Engineer: The target is a bacterial nucleotidyltransferase, possibly just one domain of it: MNNEIKIDIPHEKIAEFCKKNHIMKLSFFGSVLREDFGPDSDIDVLVDFIPGMGPGFFGLSHMELELSDIIGRKVDLRTPNELSRYFRDEVVSSARTEYAEG

The starting binder is a nanobody: QVQLVESGGGLVQAGGSLRLSCAASGFTLSDYLVAWYRQAPGKEREWVAAISVDGDRTRYADSVKGRFTISRDNAKNTVYLQMNSLKPEDTAVYYCNVYDTNAVVLIPLYWGQGTQVTVSA

Predicted complex (target, then binder):
């Protein structure tokens, strides 16, 4: 599972991004971890913010664009509140954490 | 049965102090990040403070920074919110909740029923 990330991960840039944006945990999920990942697939990313420190409405859109530039692929940035019940179970069972604040 | 119980609320004059307690039963509070929230009538619930699992990191909303202090006493399975220099705008029902920081999806697991704080001018 964790060995099946289908893209090169700029670990240090992602860590800097997370610290700047008050992200407690950043995880990959969805097709980037599976064999059906293709050249046109978006990168599904879950961010958990430090309680109380999450961005406003426009801040999420800006973070999504910035992270897309860092990764070199279109990122679909999600928060726990935006996950459906069905999708949440998939994320819990299969996601790969890239960054966690200790 | 798993429960979080808030207590320590009441009526206090502006400038006064209260100490709220968040006591856990049925589980060990020391395994979780604990956060305090509050909700005034007609307003959305807002975050107030948080304390890390081991107690070495505390975080506060700007509106309470310097006035409120969160702490934990793991021997008593309890987290406290010391509220000093209270203002009428601090009037709200105060809730605690817990987060499992080992989970991939960081959402609140348990909520208490709340304790009323009323600050008179």
């Amino acid at each position: 599972m964790n060995n099946e990330i289908k893209i090169d991960i700029p670990h240090e840039k992602i860590a800097e991004f997370c610290k700047k944006n008050h992200i407690m945990k950043l995880s990959f999920f969805g097709s980037v971890l599976r064999e059906d990942f293709g050249p046109d697939s978006d990168i599904d990313v879950l961010v958990d913010f430090i309680p109380g420190m999450g961005p406003g409405f426009f801040g999420l859109s800006h973070m999504e664009l910035e992270l897309s530039d860092i990764i070199g692929r279109k990122v679909d940035l999600r928060t726990p509140n935006e996950l459906s019940r069905y999708f949440r179970d998939e994320v819990v069972s299969s996601a790969r954490t890239e960054y966690a604040e200790g | 049965q798993v429960q979080l119980v808030e207590s320590g609320g009441g009526l206090v004059q502006a400038g006064g102090s209260l100490r709220l307690s968040c006591a856990a039963s049925g589980f060990t509070l020391s395994d979780y990040l604990v956060a305090w929230y509050r909700q005034a009538p007609g307003k959305e619930r807002e975050w107030v403070a948080a304390i890390s699992v081991d107690g070495d990191r505390t975080r506060y909303a700007d509106s309470v920074k310097g006035r409120f202090t969160i702490s934990r006493d793991n021997a008593k399975n309890t987290v406290y919110l010391q509220m000093n220099s209270l203002k009428p705008e601090d009037t709200a029902v105060y809730y605690c909740n817990v987060y499992d920081t080992n989970a991939v999806v960081l959402i609140p697991l348990y909520w208490g029923q709340g304790t009323q704080v009323t600050v008179s001018a």

Analyst: Every structure and effect on binding here comes from a model's prediction, and none is measured.

Engineer: The first trial is A103G in the binder's CDR3, numbering straight along each chain. Does it at least match the starting design?

Analyst: No, it is predicted to fall short. The swap removes a methyl group and frees the backbone, but the model places neither version on the target with confidence, so contacts can't explain the drop.

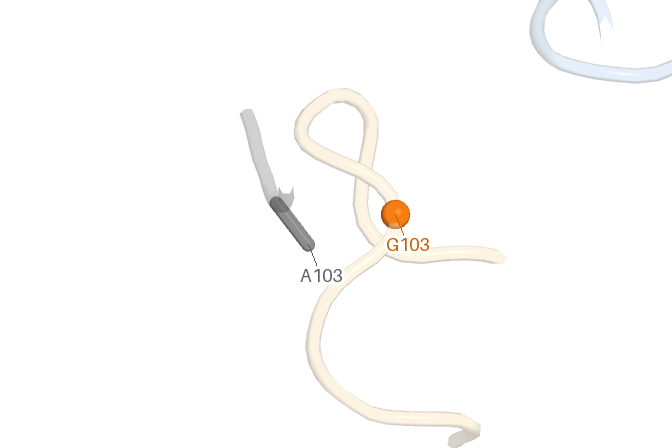
Binder swap A103G, with no target residue near enough to draw; close-ups show old side chains in gray, new ones in orange and target residues in blue. Each close-up shows one of several predicted models, with close polar atoms joined by dashes; the text counts only contacts that most of the models share.

Engineer: What does R57H/V105F do to affinity?

Analyst: Predicted affinity decreases. CDR2 gives up a long, positive side chain and CDR3 gains an aromatic ring. The binding position remains uncertain, and I can't separate the two effects.

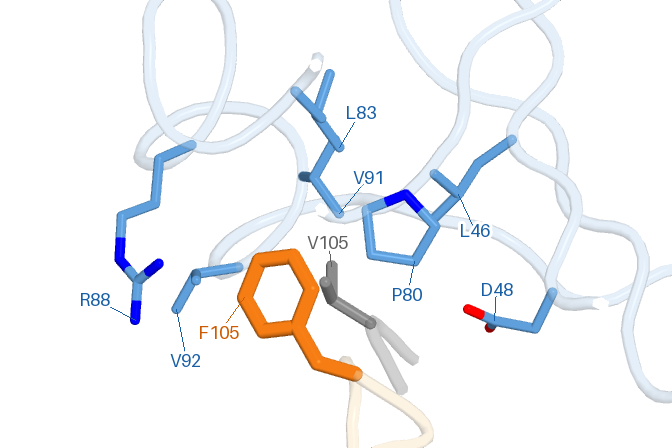
Binder swap V105F with target residues including L46, P80, R88 and V92.

Engineer: Would A103R/V104K leave binding unaffected?

Analyst: No, binding is expected to drop. Two small nonpolar CDR3 residues become long and positively charged, with no reliable interface before or after to show why that hurts.

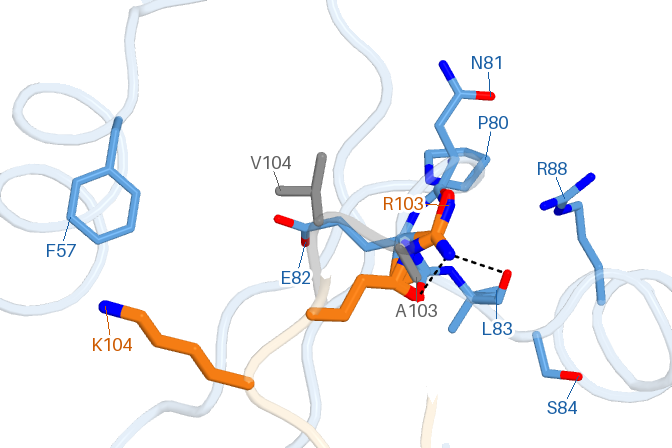
Binder swaps A103R/V104K with target residues including F57, P80, E82 and R88.

Engineer: Does R59V push affinity up or down?

Analyst: Down, in the prediction. Trading this CDR2 arginine for a short hydrophobic side chain still gives no definite pose. The starting design remains the current lead.

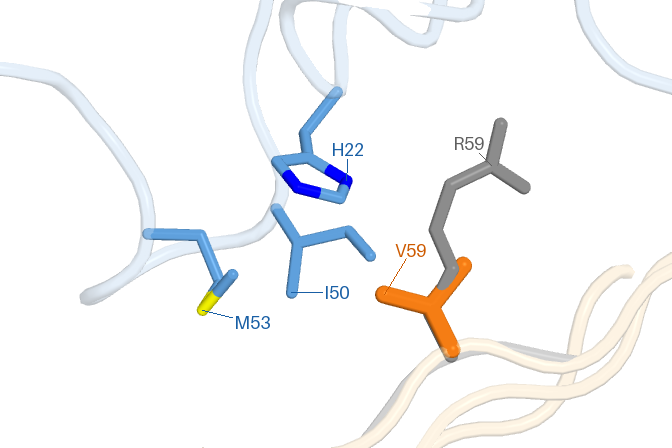
Binder swap R59V with target residues H22, I50 and M53.

Engineer: Give me a call on S52L/R59F: keep, cut or indifferent?

Analyst: Keep; predicted binding improves, and this becomes the current lead. The previously unplaced binder now settles against a target loop. In CDR2, L52 rests on the target's I50, and F59 lies against its I50 and M53. Covering those greasy side chains with larger hydrophobic groups plausibly anchors the binder. Valine at 59 may have been too short, though this trial can't divide the credit between its swaps.

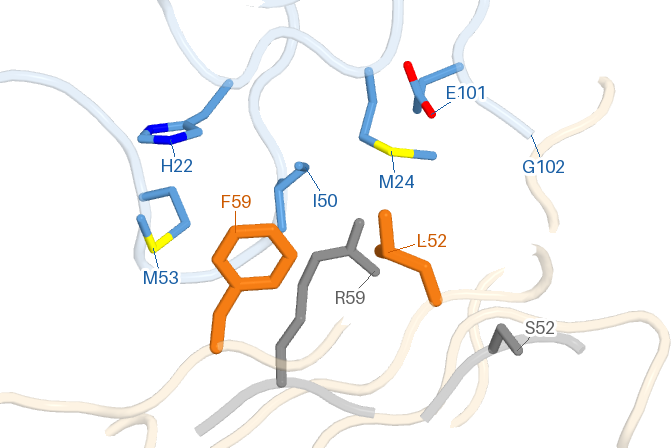
Binder swaps S52L/R59F with target residues including M24, I50 and M53.

Engineer: Is A50D/L106Y worse at binding than the current lead?

Analyst: Yes, far worse by prediction. The binder's A50 in CDR2 just grazes the target's P51. L106 in CDR3 nestles among the target's M24, D48 and P51, and makes a backbone hydrogen bond to D48. After the swaps, the model can no longer place the binder reliably. A charge beside the proline could be responsible, as could a bulky tyrosine at 106.

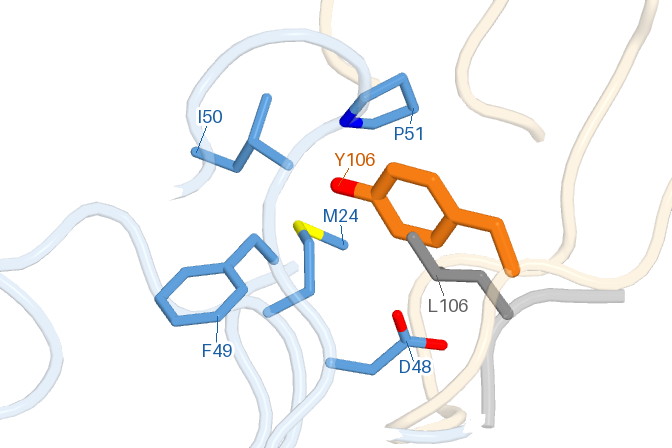
Binder swap L106Y with target residues including M24, D48 and P51.

Engineer: I need something at least as good as the current lead. Does T101K clear that bar?

Analyst: No, its predicted binding is weaker. The binder's T101 in CDR3 sits against a target strand, touching M24 and making a backbone hydrogen bond to K25. With lysine, the pose becomes uncertain. A long positive side chain may be unwelcome beside the target's own lysine.

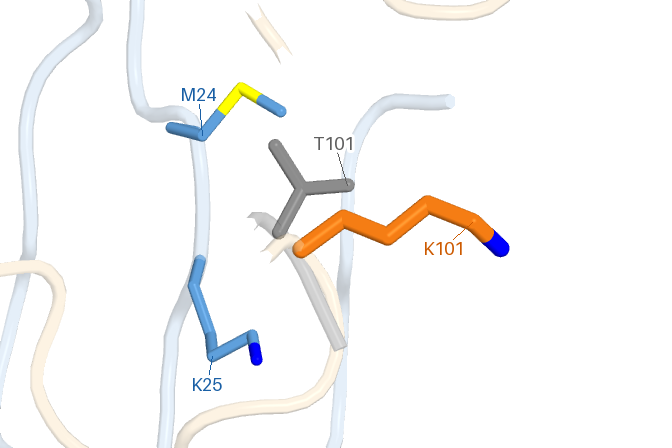
Binder swap T101K with target residues M24 and K25.

Engineer: How does D54N/L106F affect affinity?

Analyst: There is no discernible predicted effect, so the current lead stays. Binder position 54 in CDR2 has no consistent partner as either residue. F106 preserves leucine's contacts with the target's M24, D48 and P51, including the backbone hydrogen bond. The site apparently has room for a ring, with no evident benefit from it.

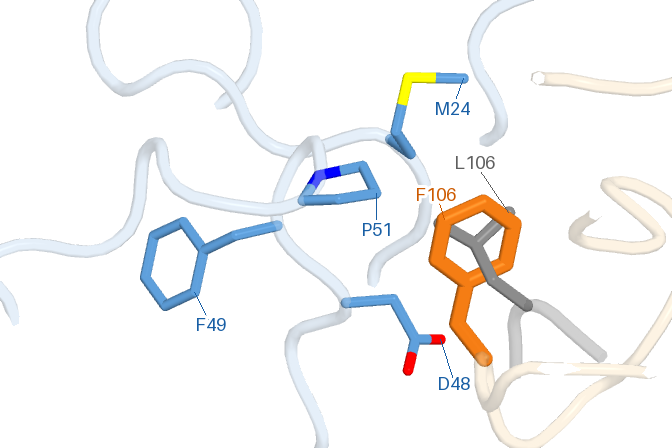
Binder swap L106F with target residues M24, D48, F49 and P51.

Engineer: Is it true that L33F would leave binding unchanged?

Analyst: No, modelled binding drops sharply. L33 in CDR1 fits against the target's M24 and P51, and with phenylalanine there is no dependable pose. Both residues are hydrophobic, so I suspect shape: a larger, rigid ring may not fit this space.

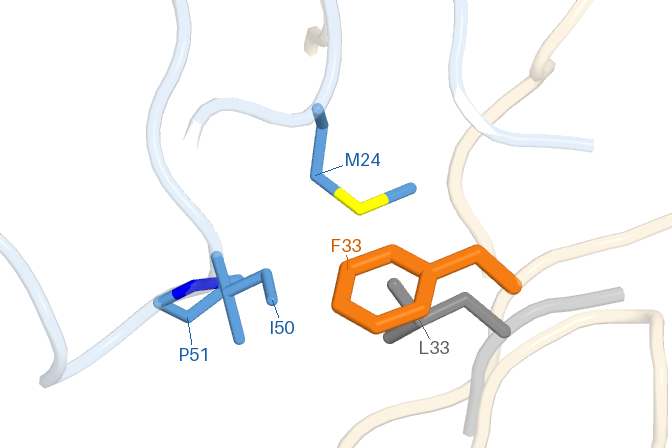
Binder swap L33F with target residues M24, I50 and P51.

Engineer: Which way does L52N/F59R move affinity?

Analyst: Far down, the model predicts. The binder's L52 and F59 cover the target's I50, with F59 also reaching M53. With a polar amide at 52 and the original arginine back at 59, the binder loses its defined position. That supports the idea that this patch wants hydrophobic cover, without showing which residue matters more.

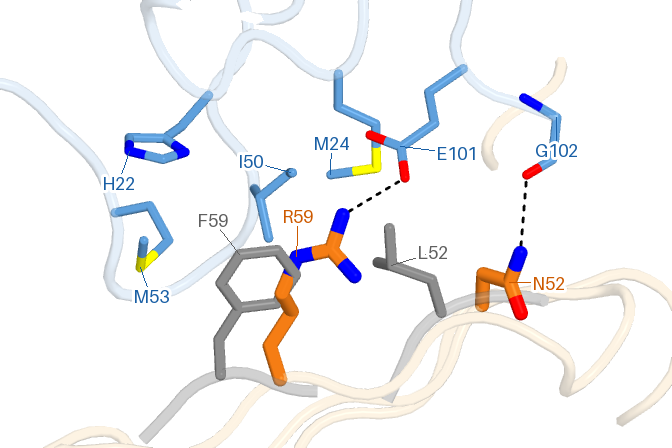
Binder swaps L52N/F59R with target residues including M24, I50 and M53.

Engineer: Keep, cut or indifferent on A50N/V105I?

Analyst: Keep; binding is computed to improve, making this the current lead. Where alanine only brushed the target's P51, the binder's N50 presses against it and hydrogen bonds to its backbone. In CDR3, I105 retains valine's contact with the target's P80 and also reaches V92, both in helices. Either the new bond or the extra hydrophobic reach could supply the gain.

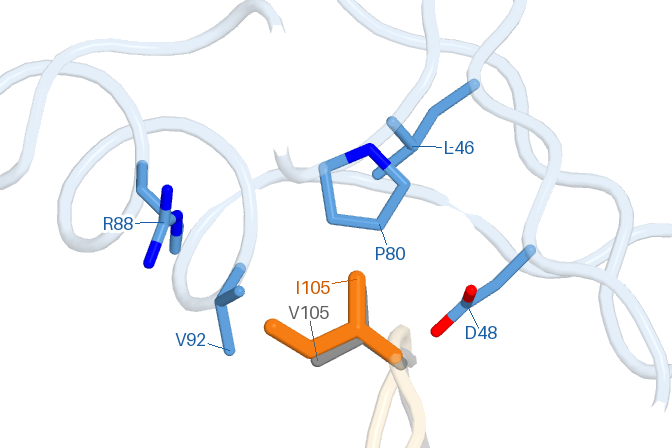
Binder swap V105I with target residues including P80, R88 and V92.

Engineer: Does N50D bind worse than the current lead?

Analyst: Yes, it is predicted to be much worse. The binder's N50 bonds to the backbone of the target's P51, while aspartate leaves no trustworthy pose. Proline's backbone offers a carbonyl oxygen but no NH, so its partner must donate a hydrogen bond. Asparagine can, whereas charged aspartate can't and probably pays for being buried. That might also account for the earlier A50D/L106Y result.

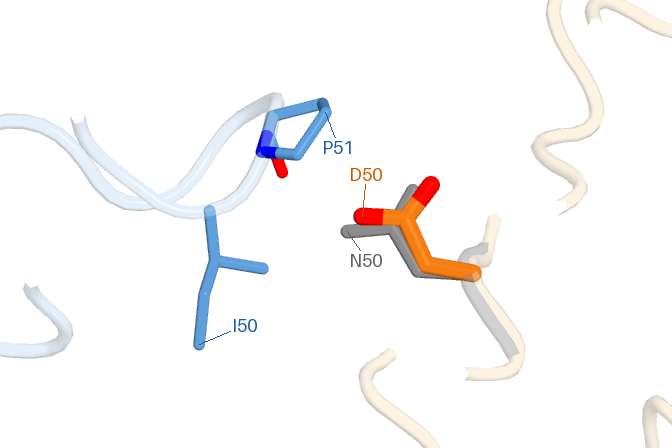
Binder swap N50D with target residues I50 and P51.

Engineer: Does N50L measure up to the current lead?

Analyst: No, it falls short in the prediction. Leucine gives up the hydrogen bond to the target's P51 and leans on its I50 instead. Other binder residues adjust: L52 moves from the target's I50 to M24, L33 loses P51, and T101 stops resting against M24. Asparagine's bond may help keep those neighbors aligned.

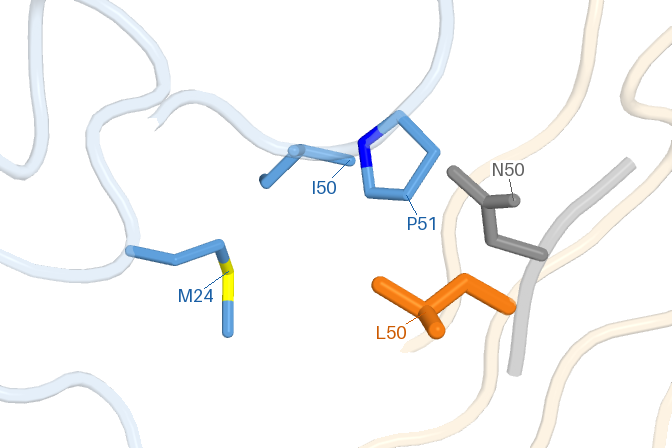
Binder swap N50L with target residues M24, I50 and P51.

Engineer: Evaluate the effect of V104D/L106M on affinity.

Analyst: Predicted affinity decreases greatly. In CDR3, V104 touches the target's A95, and L106 occupies the site formed by its M24, D48 and P51. The variant has no settled placement. Aspartate brings charge to a nonpolar contact, and flexible methionine may fill leucine's place less firmly, but neither is tested alone.

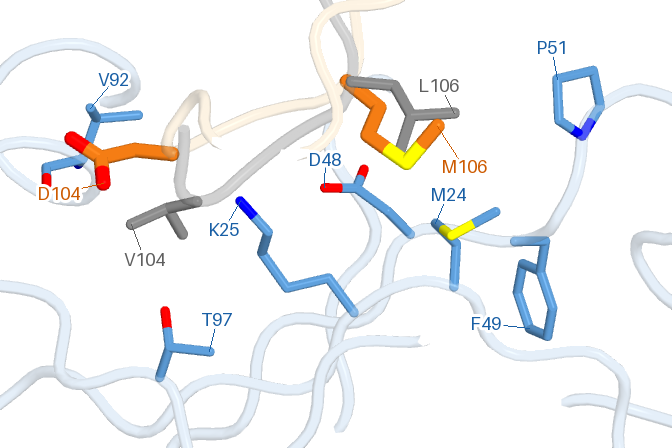
Binder swaps V104D/L106M with target residues including M24, D48, P51 and V92.

Engineer: Would A103G, made on the current lead, leave binding unaffected?

Analyst: No, predicted binding rises substantially, and this becomes the current lead. Alanine and glycine both make a backbone hydrogen bond to the target's K25, so the contacts don't explain the gain. Perhaps glycine lets CDR3 bend with less strain. The same swap hurt the starting design, which suggests its value depends on the rest of the interface being in place.

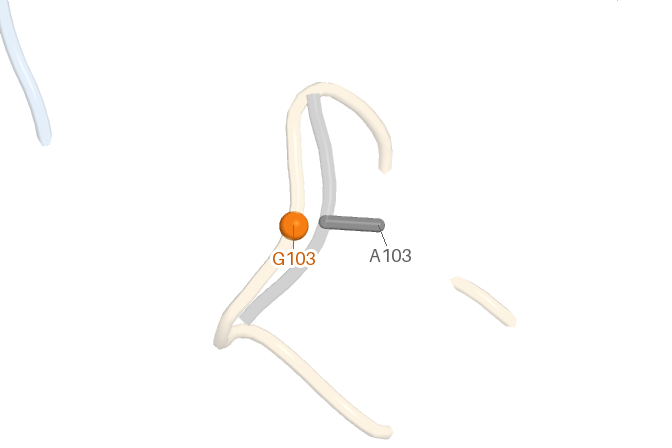
Binder swap A103G, with no target residue close enough to be drawn.

Engineer: Does Y99H/L106I send affinity up or down?

Analyst: Steeply down, by the model's estimate. Y99 in CDR3 lies against the target's P51, which L106 also touches along with M24 and D48. After the swaps, the pose is in doubt. Histidine offers proline a smaller, more polar ring, and isoleucine branches closer to the backbone that bonds to D48. Either could spoil the fit.

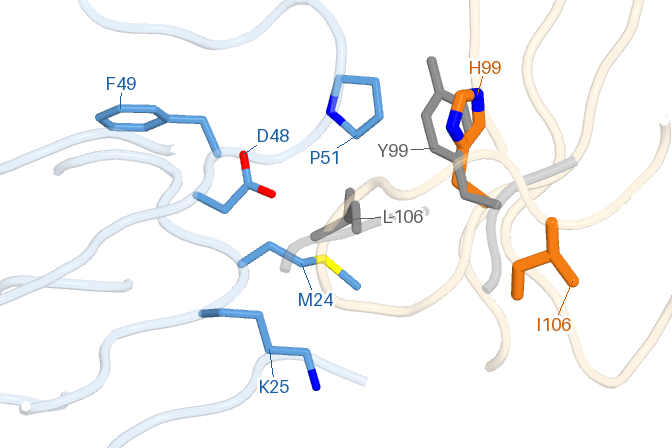
Binder swaps Y99H/L106I with target residues including M24, D48 and P51.

Engineer: What's your call on L52Q/G103R?

Analyst: Cut; predicted binding worsens greatly, and the binder shifts. Its residue 52 leaves the target's I50 to touch the target's G52 and hydrogen bond to that backbone. R103 loses glycine's bond to K25 and finds no lasting partner. The binder's framework W47 picks up I50, but L33 loses P51 and R57 loses a salt bridge to the target's E101. The binder's D54 also moves away from E101, a like charge. The new contacts and that relief apparently can't make up for the losses.

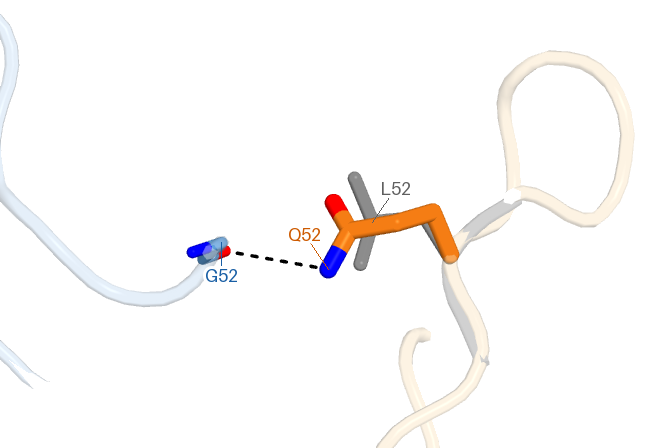
Binder swap L52Q with target residue G52.

Engineer: Is T101L/N102E a weaker binder than the current lead?

Analyst: Yes, far weaker as modelled. The binder's L101 keeps threonine's contact with the target's M24 and its backbone bond to K25. Binder position 102 only skims K25 either way, so glutamate gains no salt bridge. Elsewhere, the binder's D54 draws away from the target's E101 and G102. These small changes don't explain so large a drop.

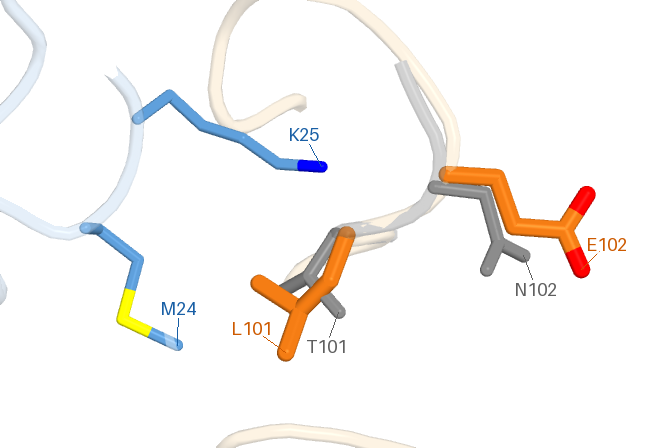
Binder swaps T101L/N102E with target residues M24 and K25.

Engineer: Can I105R/L106V match the current lead?

Analyst: No, it is predicted to fall far short. The binder's I105 spans the target's P80 and V92, while L106 meets its M24, D48 and P51. The variant can't be placed with any assurance. Arginine puts charge on a hydrophobic patch, and valine may be too short for leucine's site, though their effects can't be separated.

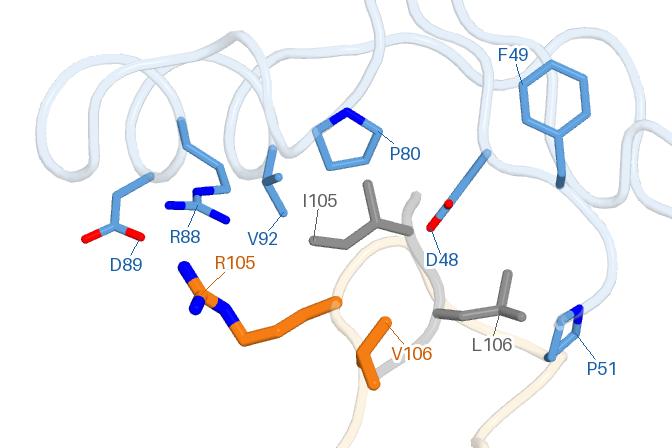
Binder swaps I105R/L106V with target residues including D48, P51, P80 and V92.

Engineer: Which design comes out best overall?

Analyst: The one carrying A50N/S52L/R59F/A103G/V105I. It is predicted to bind far better than the start, although its modelled interface is only moderately confident.

Its sequence is: QVQLVESGGGLVQAGGSLRLSCAASGFTLSDYLVAWYRQAPGKEREWVANILVDGDRTFYADSVKGRFTISRDNAKNTVYLQMNSLKPEDTAVYYCNVYDTNGVILIPLYWGQGTQVTVSA

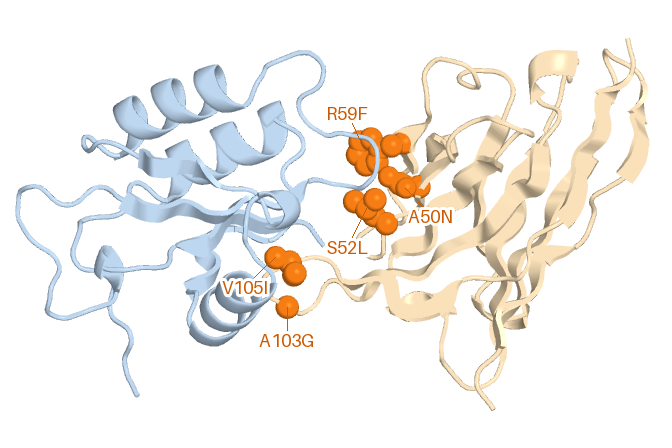
The whole final complex, with the target in pale blue, the binder in pale orange and side chains that differ from the start as orange spheres.

Engineer: So what does this target want from a binder?

Analyst: The predictions favor closely fitted hydrophobic cover for the target's I50 to M53 loop and nearby M24. The binder's L52 and F59 cover I50, with F59 and W47 reaching M53, while L33, W47, Y99 and L106 gather around P51. At binder position 50, the preference is for asparagine, a neutral donor to the P51 backbone. At the edge, the binder's R57 pairs with the target's E101.

In CDR3, the predictions favor backbone hydrogen bonds from T101 and G103 to the target's K25, and from L106 to its D48. Glycine is preferred at 103 once the other contacts are established. Nonpolar V104 and I105 cover the target's P80, V92 and A95. Leucine suits 106, and phenylalanine appears tolerated.

Single swaps argue against aspartate or leucine at binder position 50, phenylalanine at 33 and lysine at 101. The predictions also discourage polar residues at 52, arginine at 59, charges at 103 to 105 and other replacements at 106, but that advice is less certain because it rests on swaps made in pairs.